# Variants of a minibinder designed against a DinB family protein

The target was a DinB family protein from Nocardiaceae.

Target sequence: MVSVADESLAAIQAILSDMTAEQANRVPDLPGANSPYAIGAHCVGMADYWGGSLIAGLRIPRDRDSEFRAHGDPQQLCAELTRIRNELPQHVAIALTEGVRDRTPAGTTRGDTARTASATWMLLHIVRELSQHLGQLEIIRDVLSTDR

Starting binder sequence: MKEELMKEIREFMDKVFEEKGNESTEELFFTIYYRFAARFSLRFMPELQKEKGDPNLKEGDMTDDDLDKFDEVFDELLVDFVKLFIKVAKEYNQ

A model of the two together, with the target as the first chain:
Amino acid sequence: MVSVADESLAAIQAILSDMTAEQANRVPDLPGANSPYAIGAHCVGMADYWGGSLIAGLRIPRDRDSEFRAHGDPQQLCAELTRIRNELPQHVAIALTEGVRDRTPAGTTRGDTARTASATWMLLHIVRELSQHLGQLEIIRDVLSTDR
Amino acid sequence: MKEELMKEIREFMDKVFEEKGNESTEELFFTIYYRFAARFSLRFMPELQKEKGDPNLKEGDMTDDDLDKFDEVFDELLVDFVKLFIKVAKEYNQ
Repeated sequence: MVSVADESLAAIQAILSDMTAEQANRVPDLPGANSPYAIGAHCVGMADYWGGSLIAGLRIPRDRDSEFRAHGDPQQLCAELTRIRNELPQHVAIALTEGVRDRTPAGTTRGDTARTASATWMLLHIVRELSQHLGQLEIIRDVLSTDR
Repeated sequence: MKEELMKEIREFMDKVFEEKGNESTEELFFTIYYRFAARFSLRFMPELQKEKGDPNLKEGDMTDDDLDKFDEVFDELLVDFVKLFIKVAKEYNQ
């Protein structure tokens, strides 16, 4: 669990760190796709929501919609991903020993799910989100390699 | 969408197992799982766009109901994915 999520985050960081700001902020020509920067911003906001606010009881503000409009320096985003990687073991430990500390976090996305889902489901959801978005970044990276 | 996705993923699985080096079964599973999850999302979006009549709809535009449907369909296919992975892994363990 922890190792899979951490490895996914590390791979996301590696892909983003190899991009120029122009590459990271470009929306690829794929159906419904987001820029690499927006994908990374969403991974940070998603992990802060399910792991930080719900599981760990932190009150981290979230605006899900703004994550998909985000643009900026991929190196700064990698620093936020490093923070998530450092916090992840504690969030997993809380989930396994206590469950969900705060079911009423700020930024009320997926409110019914936040109220009812198990801590185990929240951990698995984090893994799925990271895996989905890592896979999307891998596809984008491969496209950039062929387009030179 | 479901049948096309699973066919695509089977082809990718075959490639991964044929080209593998010393990777563990767990490493191979997640390599393929990352592709499955990504390809699912990329195939799901055009279907959602058609259903809602919005060809410009993006992931950020998904409502809580859309996200719930995404998760429900993904979870159904995940069972099929795991069964497929186990089957293919056994075939290559010969």

All structures and outcomes were computed, so every statement about binding reflects a prediction rather than a measurement.

Variant 1. Ala37Lys+Glu59Phe+Leu67Asp was applied to the starting binder, the first template. Ala37 had rested on target Gln132 and Leu67 on target Arg64 and Arg110, while loop residue Glu59 hydrogen-bonded to target Asn34 and Arg64 and lay against Phe68. The variant came out far behind in the prediction. Phe59 shifted to target Gly32, Asp67 formed a salt bridge with target Arg110, and Lys37 sat near target Arg128. Repulsion between the last two may have contributed, although no edit was isolated.

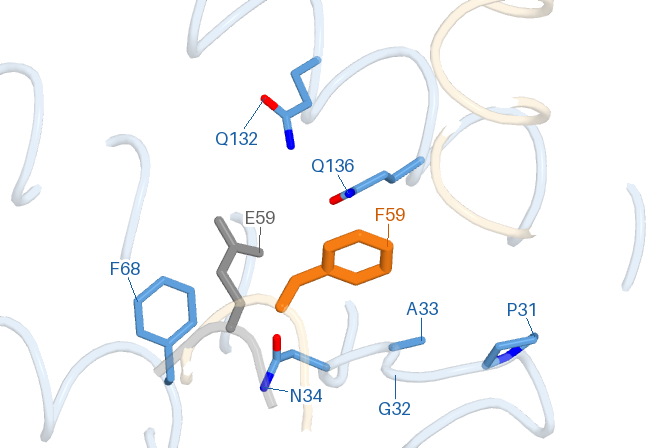
Glu59Phe near target Gly32, Asn34 and Phe68, with the old side chain in gray, the new one in orange and target residues in blue. Here and below, any dashes link polar atoms that lie close in one sampled model; the discussion ignores those that don't recur across predictions.

Variant 2. Lys20Arg changed a loop residue with no lasting target contact. Predicted binding was essentially unchanged, and the template stood. Arg20 also stayed clear of the target and kept the positive charge.

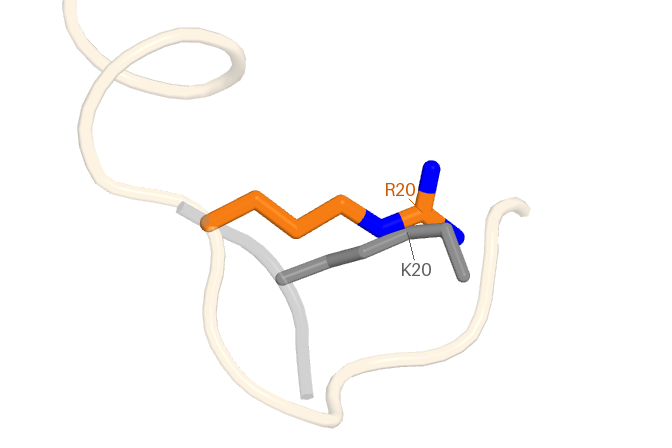
Lys20Arg, with no target residue near enough to draw.

Variant 3. In Arg39Tyr+Leu67Thr+Phe70Glu, the original Arg39 had grazed target Ile139, Leu67 had touched target Arg64 and Arg110, and Phe70 had lain against target Arg128. The modelled interface deteriorated. Tyr39 made no stable contact, Thr67 retained only Arg110, and Glu70 paired with Arg128. The new salt bridge possibly failed to compensate for lost nonpolar packing.

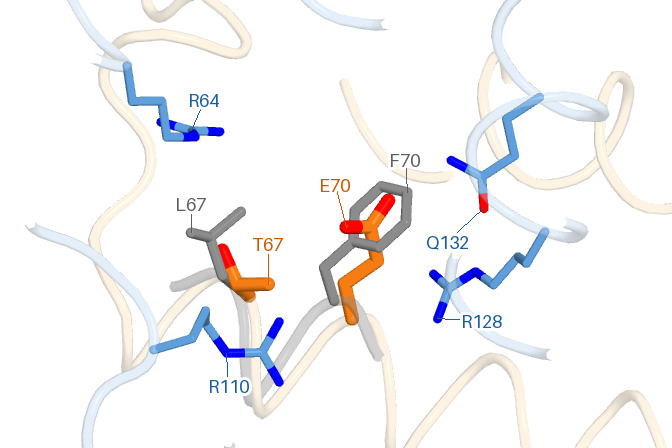
Leu67Thr and Phe70Glu with target Arg64, Arg110, Arg128 and Gln132.

Variant 4. Gly21Pro altered a loop residue that lay away from the target. This variant scored far above the template and replaced it. Pro21 made no contact either, but binder Arg39, Leu42 and Met45 now rested on target Ile139, Ala33 and Gly32, respectively. Proline restricts the backbone, so it may have steadied the loop preceding helix 2, which carries these residues.

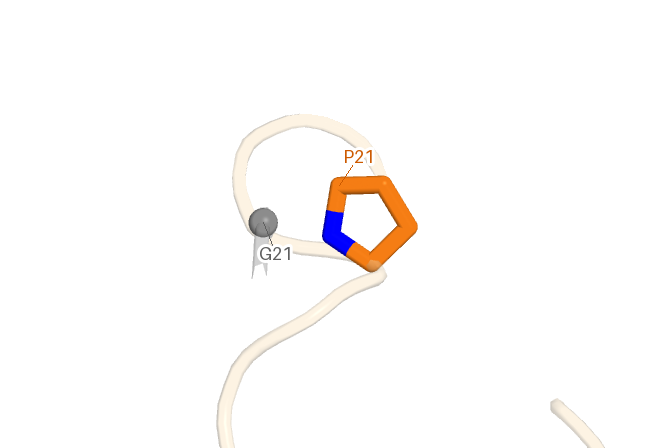
Gly21Pro, with the old binder overlaid on the new pose and no target residue in drawing range.

Variant 5. Glu59Asp+Asp68Gln+Phe70Tyr involved Glu59, which touched target Asn34, Arg64 and Phe68; Asp68, which was paired with target Arg110; and Phe70, which leaned on target Arg128 and Gln132. The variant was predicted to bind much worse. Asp59 held only a backbone hydrogen bond to target Gly32, Gln68 lost the salt bridge, and Tyr70 traded its packing for a hydrogen bond to Gln132. Weaker engagement of the target's arginines was one plausible cause.

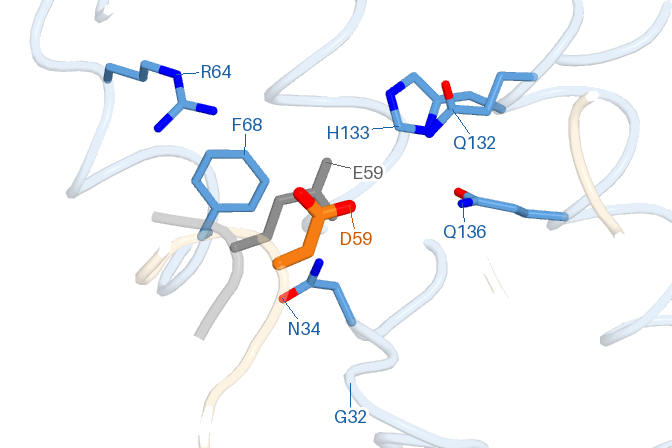
Glu59Asp among target Gly32, Asn34, Arg64 and Phe68.

Variant 6. Arg39Leu replaced a helix 2 residue that rested on target Ile139. The prediction hardly moved, and the edit was not retained. Leu39 only brushed Ile139, suggesting that neither this contact nor the charge mattered much.

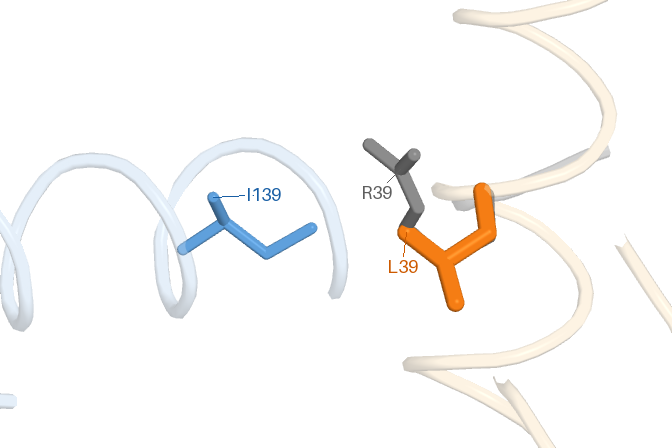
Arg39Leu beside target Ile139.

Variant 7. Asp68Gln was tested alone, at the helix 3 position that formed a salt bridge with target Arg110. The predicted effect was negative. The neutral Gln68 found no stable partner, which suggested that Arg110 favored a carboxylate here and that this edit explained part of the loss in variant 5.

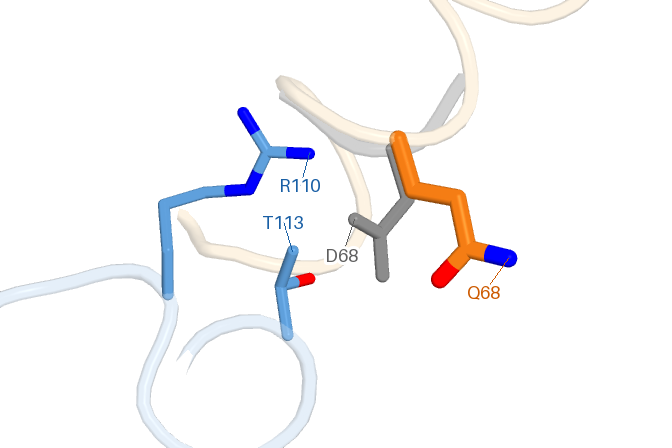
Asp68Gln near target Arg110 and Thr113.

Variant 8. Phe74Gln exchanged a helix 3 ring that lay against target Arg128. The variant scored below the template. Gln74 merely skimmed target Arg128 and Gln132, and binder Phe70 also lost its packing on Arg128. An aromatic face can cover an arginine's aliphatic stem and flat guanidinium group, which glutamine probably did less well.

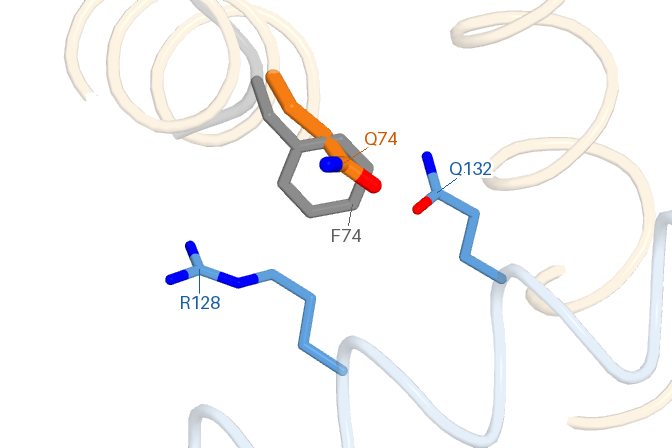
Phe74Gln next to target Arg128 and Gln132.

Variant 9. Before Ala37Gly+Met62Gln+Phe70Leu, Ala37 had touched target Gln132, Met62 had grazed target Arg64, and Phe70 had covered target Arg128 and Gln132. The modelled interface deteriorated sharply. Gln62 stayed marginal, while Gly37 and Leu70 kept only faint contact with Gln132 and Arg128, respectively. Thinner packing and glycine's low helix propensity could both have contributed.

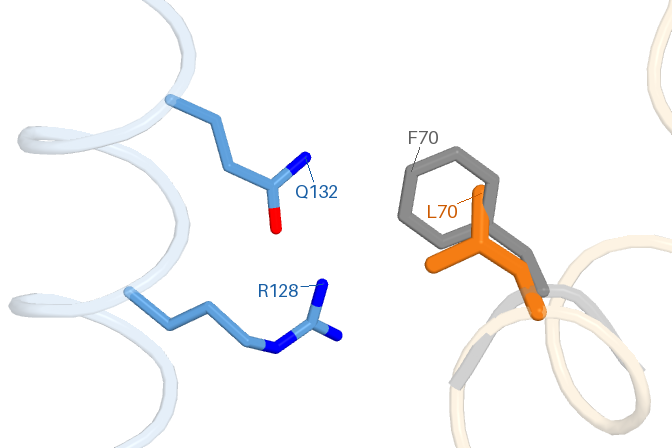
Phe70Leu with target Arg128 and Gln132.

Variant 10. Leu42Phe enlarged a helix 2 residue that sat on target Gly32 and Ala33. It came out ahead in the prediction and became the template. Phe42 reached target Leu30, Ala33, Gln136 and Ile139. The larger ring apparently filled a mostly nonpolar space between the target's loop and helix that leucine had not spanned.

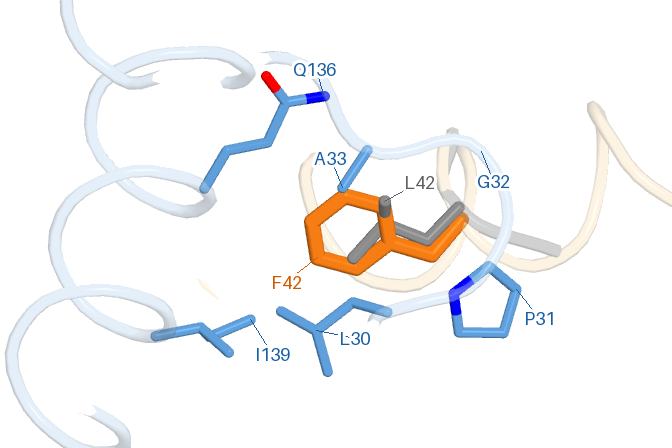
Leu42Phe among target Leu30, Ala33, Gln136 and Ile139.

Variant 11. Arg39Met+Glu59Tyr+Gly60Tyr changed Arg39, on target Ile139; Glu59, on target Asn34, Arg64 and Phe68; and Gly60, which lightly touched target Arg64, Asp65 and Phe68. The predicted effect was strongly negative. Met39 grazed Ile139, and Tyr59 moved to target Gly32, Gln132 and His133. Tyr60 packed extensively, against target Asn34, Ile39, His42, Phe68 and His133, but binder Asp64 lost its hydrogen bond to the backbone of target Arg110. The bulky rings may have been accommodated only by distorting the binder's loop.

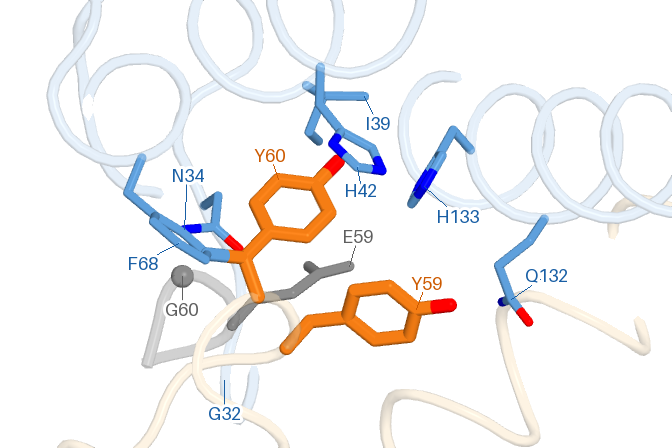
Glu59Tyr and Gly60Tyr near target Asn34, Phe68, Gln132 and His133.

Variant 12. In Arg39Phe+Leu67His+Asp71Ile, the outgoing Arg39 had touched target Ile139, Leu67 had touched target Arg64 and Arg110, and Asp71 had formed salt bridges with target Arg110 and Arg128. The variant scored level with the template, which was kept. Phe39 stayed on Ile139, and Ile71 gave up both salt bridges. His67 hydrogen-bonded to target Arg110, Arg128 and Glu129, and binder Arg35 paired with target Glu138, so gains may have offset losses.

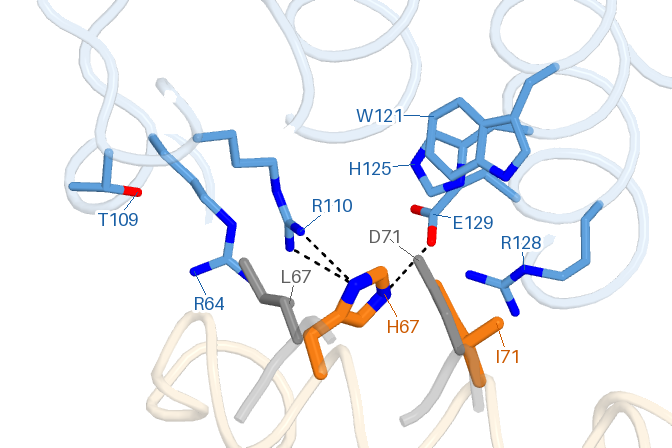
Leu67His and Asp71Ile with target Arg64, Arg110, Arg128 and Glu129.

Variant 13. Gly60Pro replaced the loop glycine that skimmed target Arg64, Asp65 and Phe68. The variant fell far behind in the prediction. Pro60 packed on Asp65 and Phe68, and new salt bridges appeared elsewhere, although binder Phe70 left target Arg128. These contacts did not readily explain so large a loss. The loop may have needed a backbone conformation accessible to glycine, which would also fit variant 11.

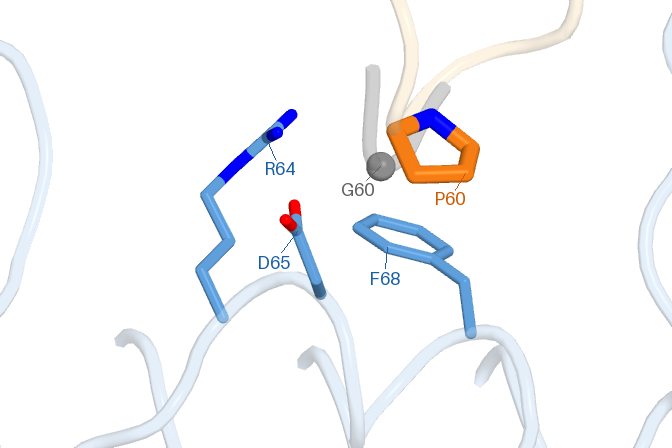
Gly60Pro beside target Arg64, Asp65 and Phe68.

Variant 14. Glu59His changed only the loop residue that contacted target Asn34, Arg64 and Phe68. The predicted effect was neutral, and the template remained. His59 gave up those partners and hydrogen-bonded to target Gln136 and the backbone of Gly32. Glutamate's contacts thus seemed replaceable, and their loss alone was unlikely to explain variants 1, 5 and 11.

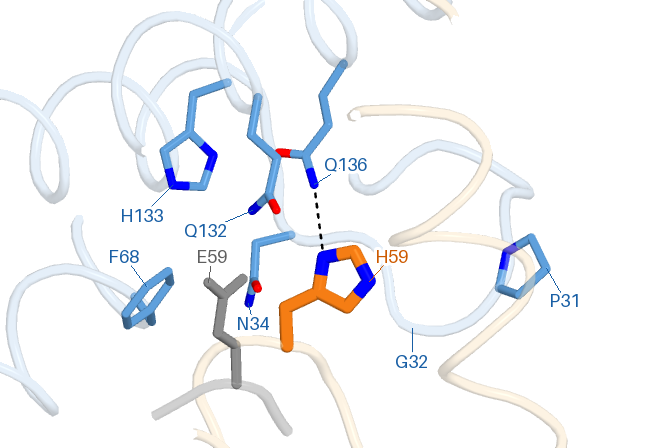
Glu59His near target Gly32, Asn34, Phe68 and Gln136.

Variant 15. Ala37Leu+Phe42Asn+Glu59Leu altered Ala37, on target Gln132; Phe42, between target Leu30, Ala33, Gln136 and Ile139; and Glu59, on target Asn34, Arg64 and Phe68. This combination scored far below the template. Leu37 spread onto target Arg128 and Ser131, Asn42 touched only target Pro31, and Leu59 made backbone hydrogen bonds to target Gly32 and Arg64. Given variant 10, vacating the space filled by Phe42 probably contributed, and crowding at position 37 may have too.

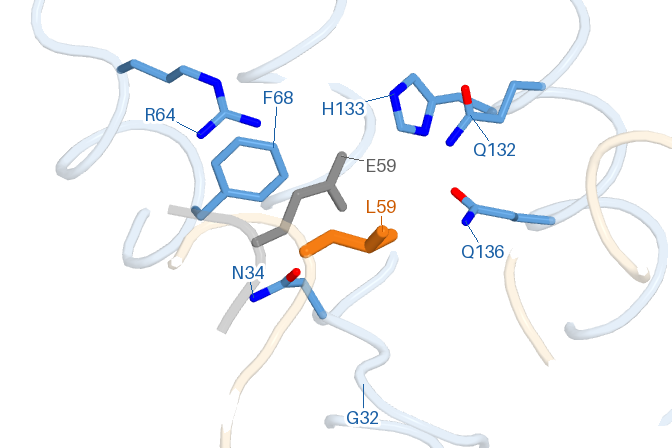
Glu59Leu among target Gly32, Asn34, Arg64 and Phe68.

Variant 16. Phe12Tyr added a hydroxyl to a helix 1 residue outside the interface. The variant was predicted to bind about as well as the template and was not adopted. Tyr12 likewise made no stable target contact.

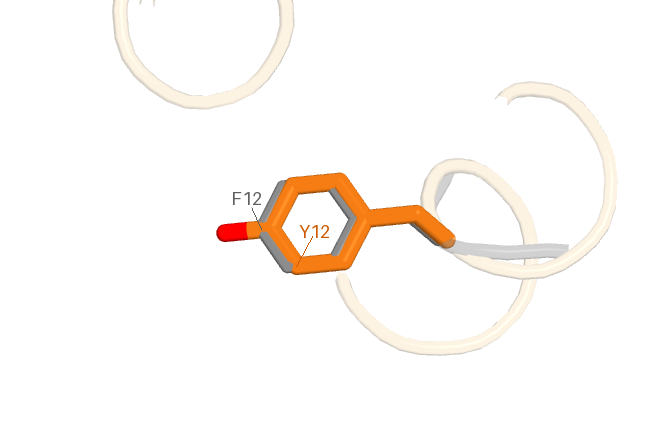
Phe12Tyr, with no target residue close enough to show.

Variant 17. Before Tyr34Arg+Arg39Leu+Ile86Glu, Tyr34 had hydrogen-bonded to target Ser8 and rested on Ser131 and Leu134, Arg39 had touched target Ile139, and Ile86 had lain clear of the target. The modelled interface improved, and all three edits entered the template. Arg34 lost Ser8 but kept the packing, extended it to target Gly135 and Glu138, and formed a salt bridge with Glu138. Leu39 grazed Ile139, and Glu86 made no contact. Arg34 was the likeliest contributor, since Arg39Leu had been neutral on an earlier template, but it was not tested alone.

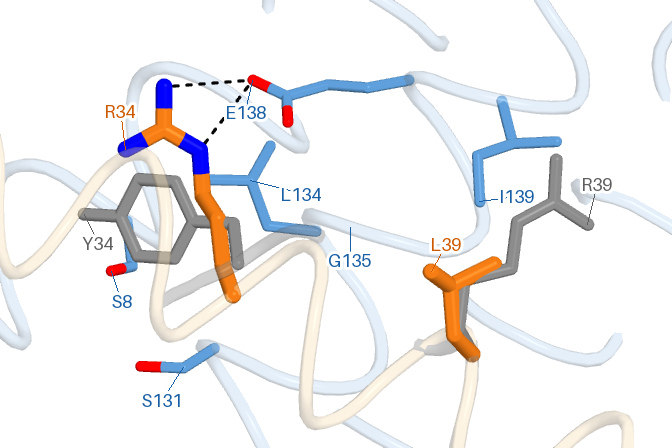
Tyr34Arg and Arg39Leu with target Ser131, Leu134, Glu138 and Ile139.

Variant 18. Glu59Ser shortened the loop residue that touched target Asn34, Arg64 and Phe68. The prediction showed no appreciable change, so the template was kept. Ser59 preserved both hydrogen bonds and the packing, suggesting that these required neither glutamate's length nor its charge.

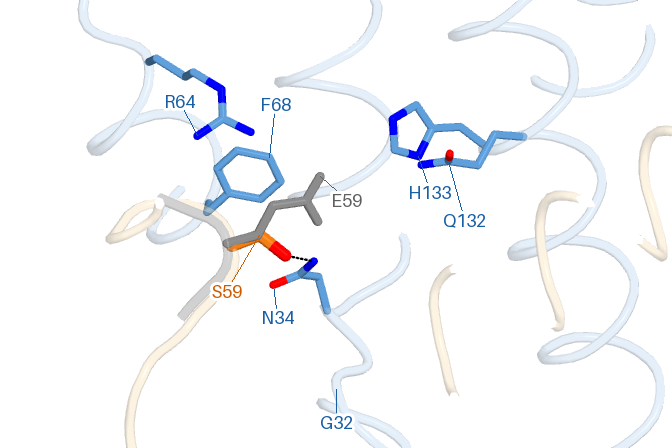
Glu59Ser near target Asn34, Arg64 and Phe68.

The best design was variant 17, which carried Gly21Pro+Tyr34Arg+Arg39Leu+Leu42Phe+Ile86Glu. It was predicted to bind far better than the starting binder, and its interface was modelled with confidence.

Final binder sequence: MKEELMKEIREFMDKVFEEKPNESTEELFFTIYRRFAALFSFRFMPELQKEKGDPNLKEGDMTDDDLDKFDEVFDELLVDFVKLFEKVAKEYNQ

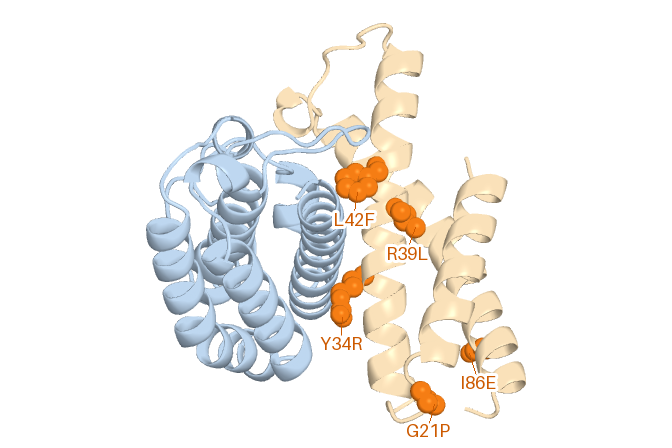
The final complex, with the target in pale blue, the binder in pale orange and side chains that differ from the start as orange spheres.

Overall, the predictions favored a binder whose helix 2 lay along the target's helical surface from Ser131 to Asp142. A large aromatic residue at binder position 42 suited the space bounded by target Leu30, Ala33, Gln136 and Ile139. Arginines at binder positions 34 and 35 complemented target Glu138 and Asp142, though neither was assessed alone. Binder Ala37, Ala38 and Ser41 fitted against target Gln132, Gly135 and Gln136, and every replacement of Ala37, always accompanied by other edits, came out far behind.

On binder helix 3, the predictions favored acidic and aromatic partners for the target's arginines: Asp68 for Arg110, and Phe74, probably with Phe70, for Arg128. Binder Asp71 paired with both arginines but could be exchanged in a variant that also carried His67. In the binder's loops, proline was favored at position 21, away from the target, and glycine at position 60, against it. Position 39 was permissive, and position 59 accepted glutamate, histidine or serine. The predictions argued against neutralizing Asp68, removing the ring at position 74, placing proline at position 60, or assuming that additional contacts make a better interface.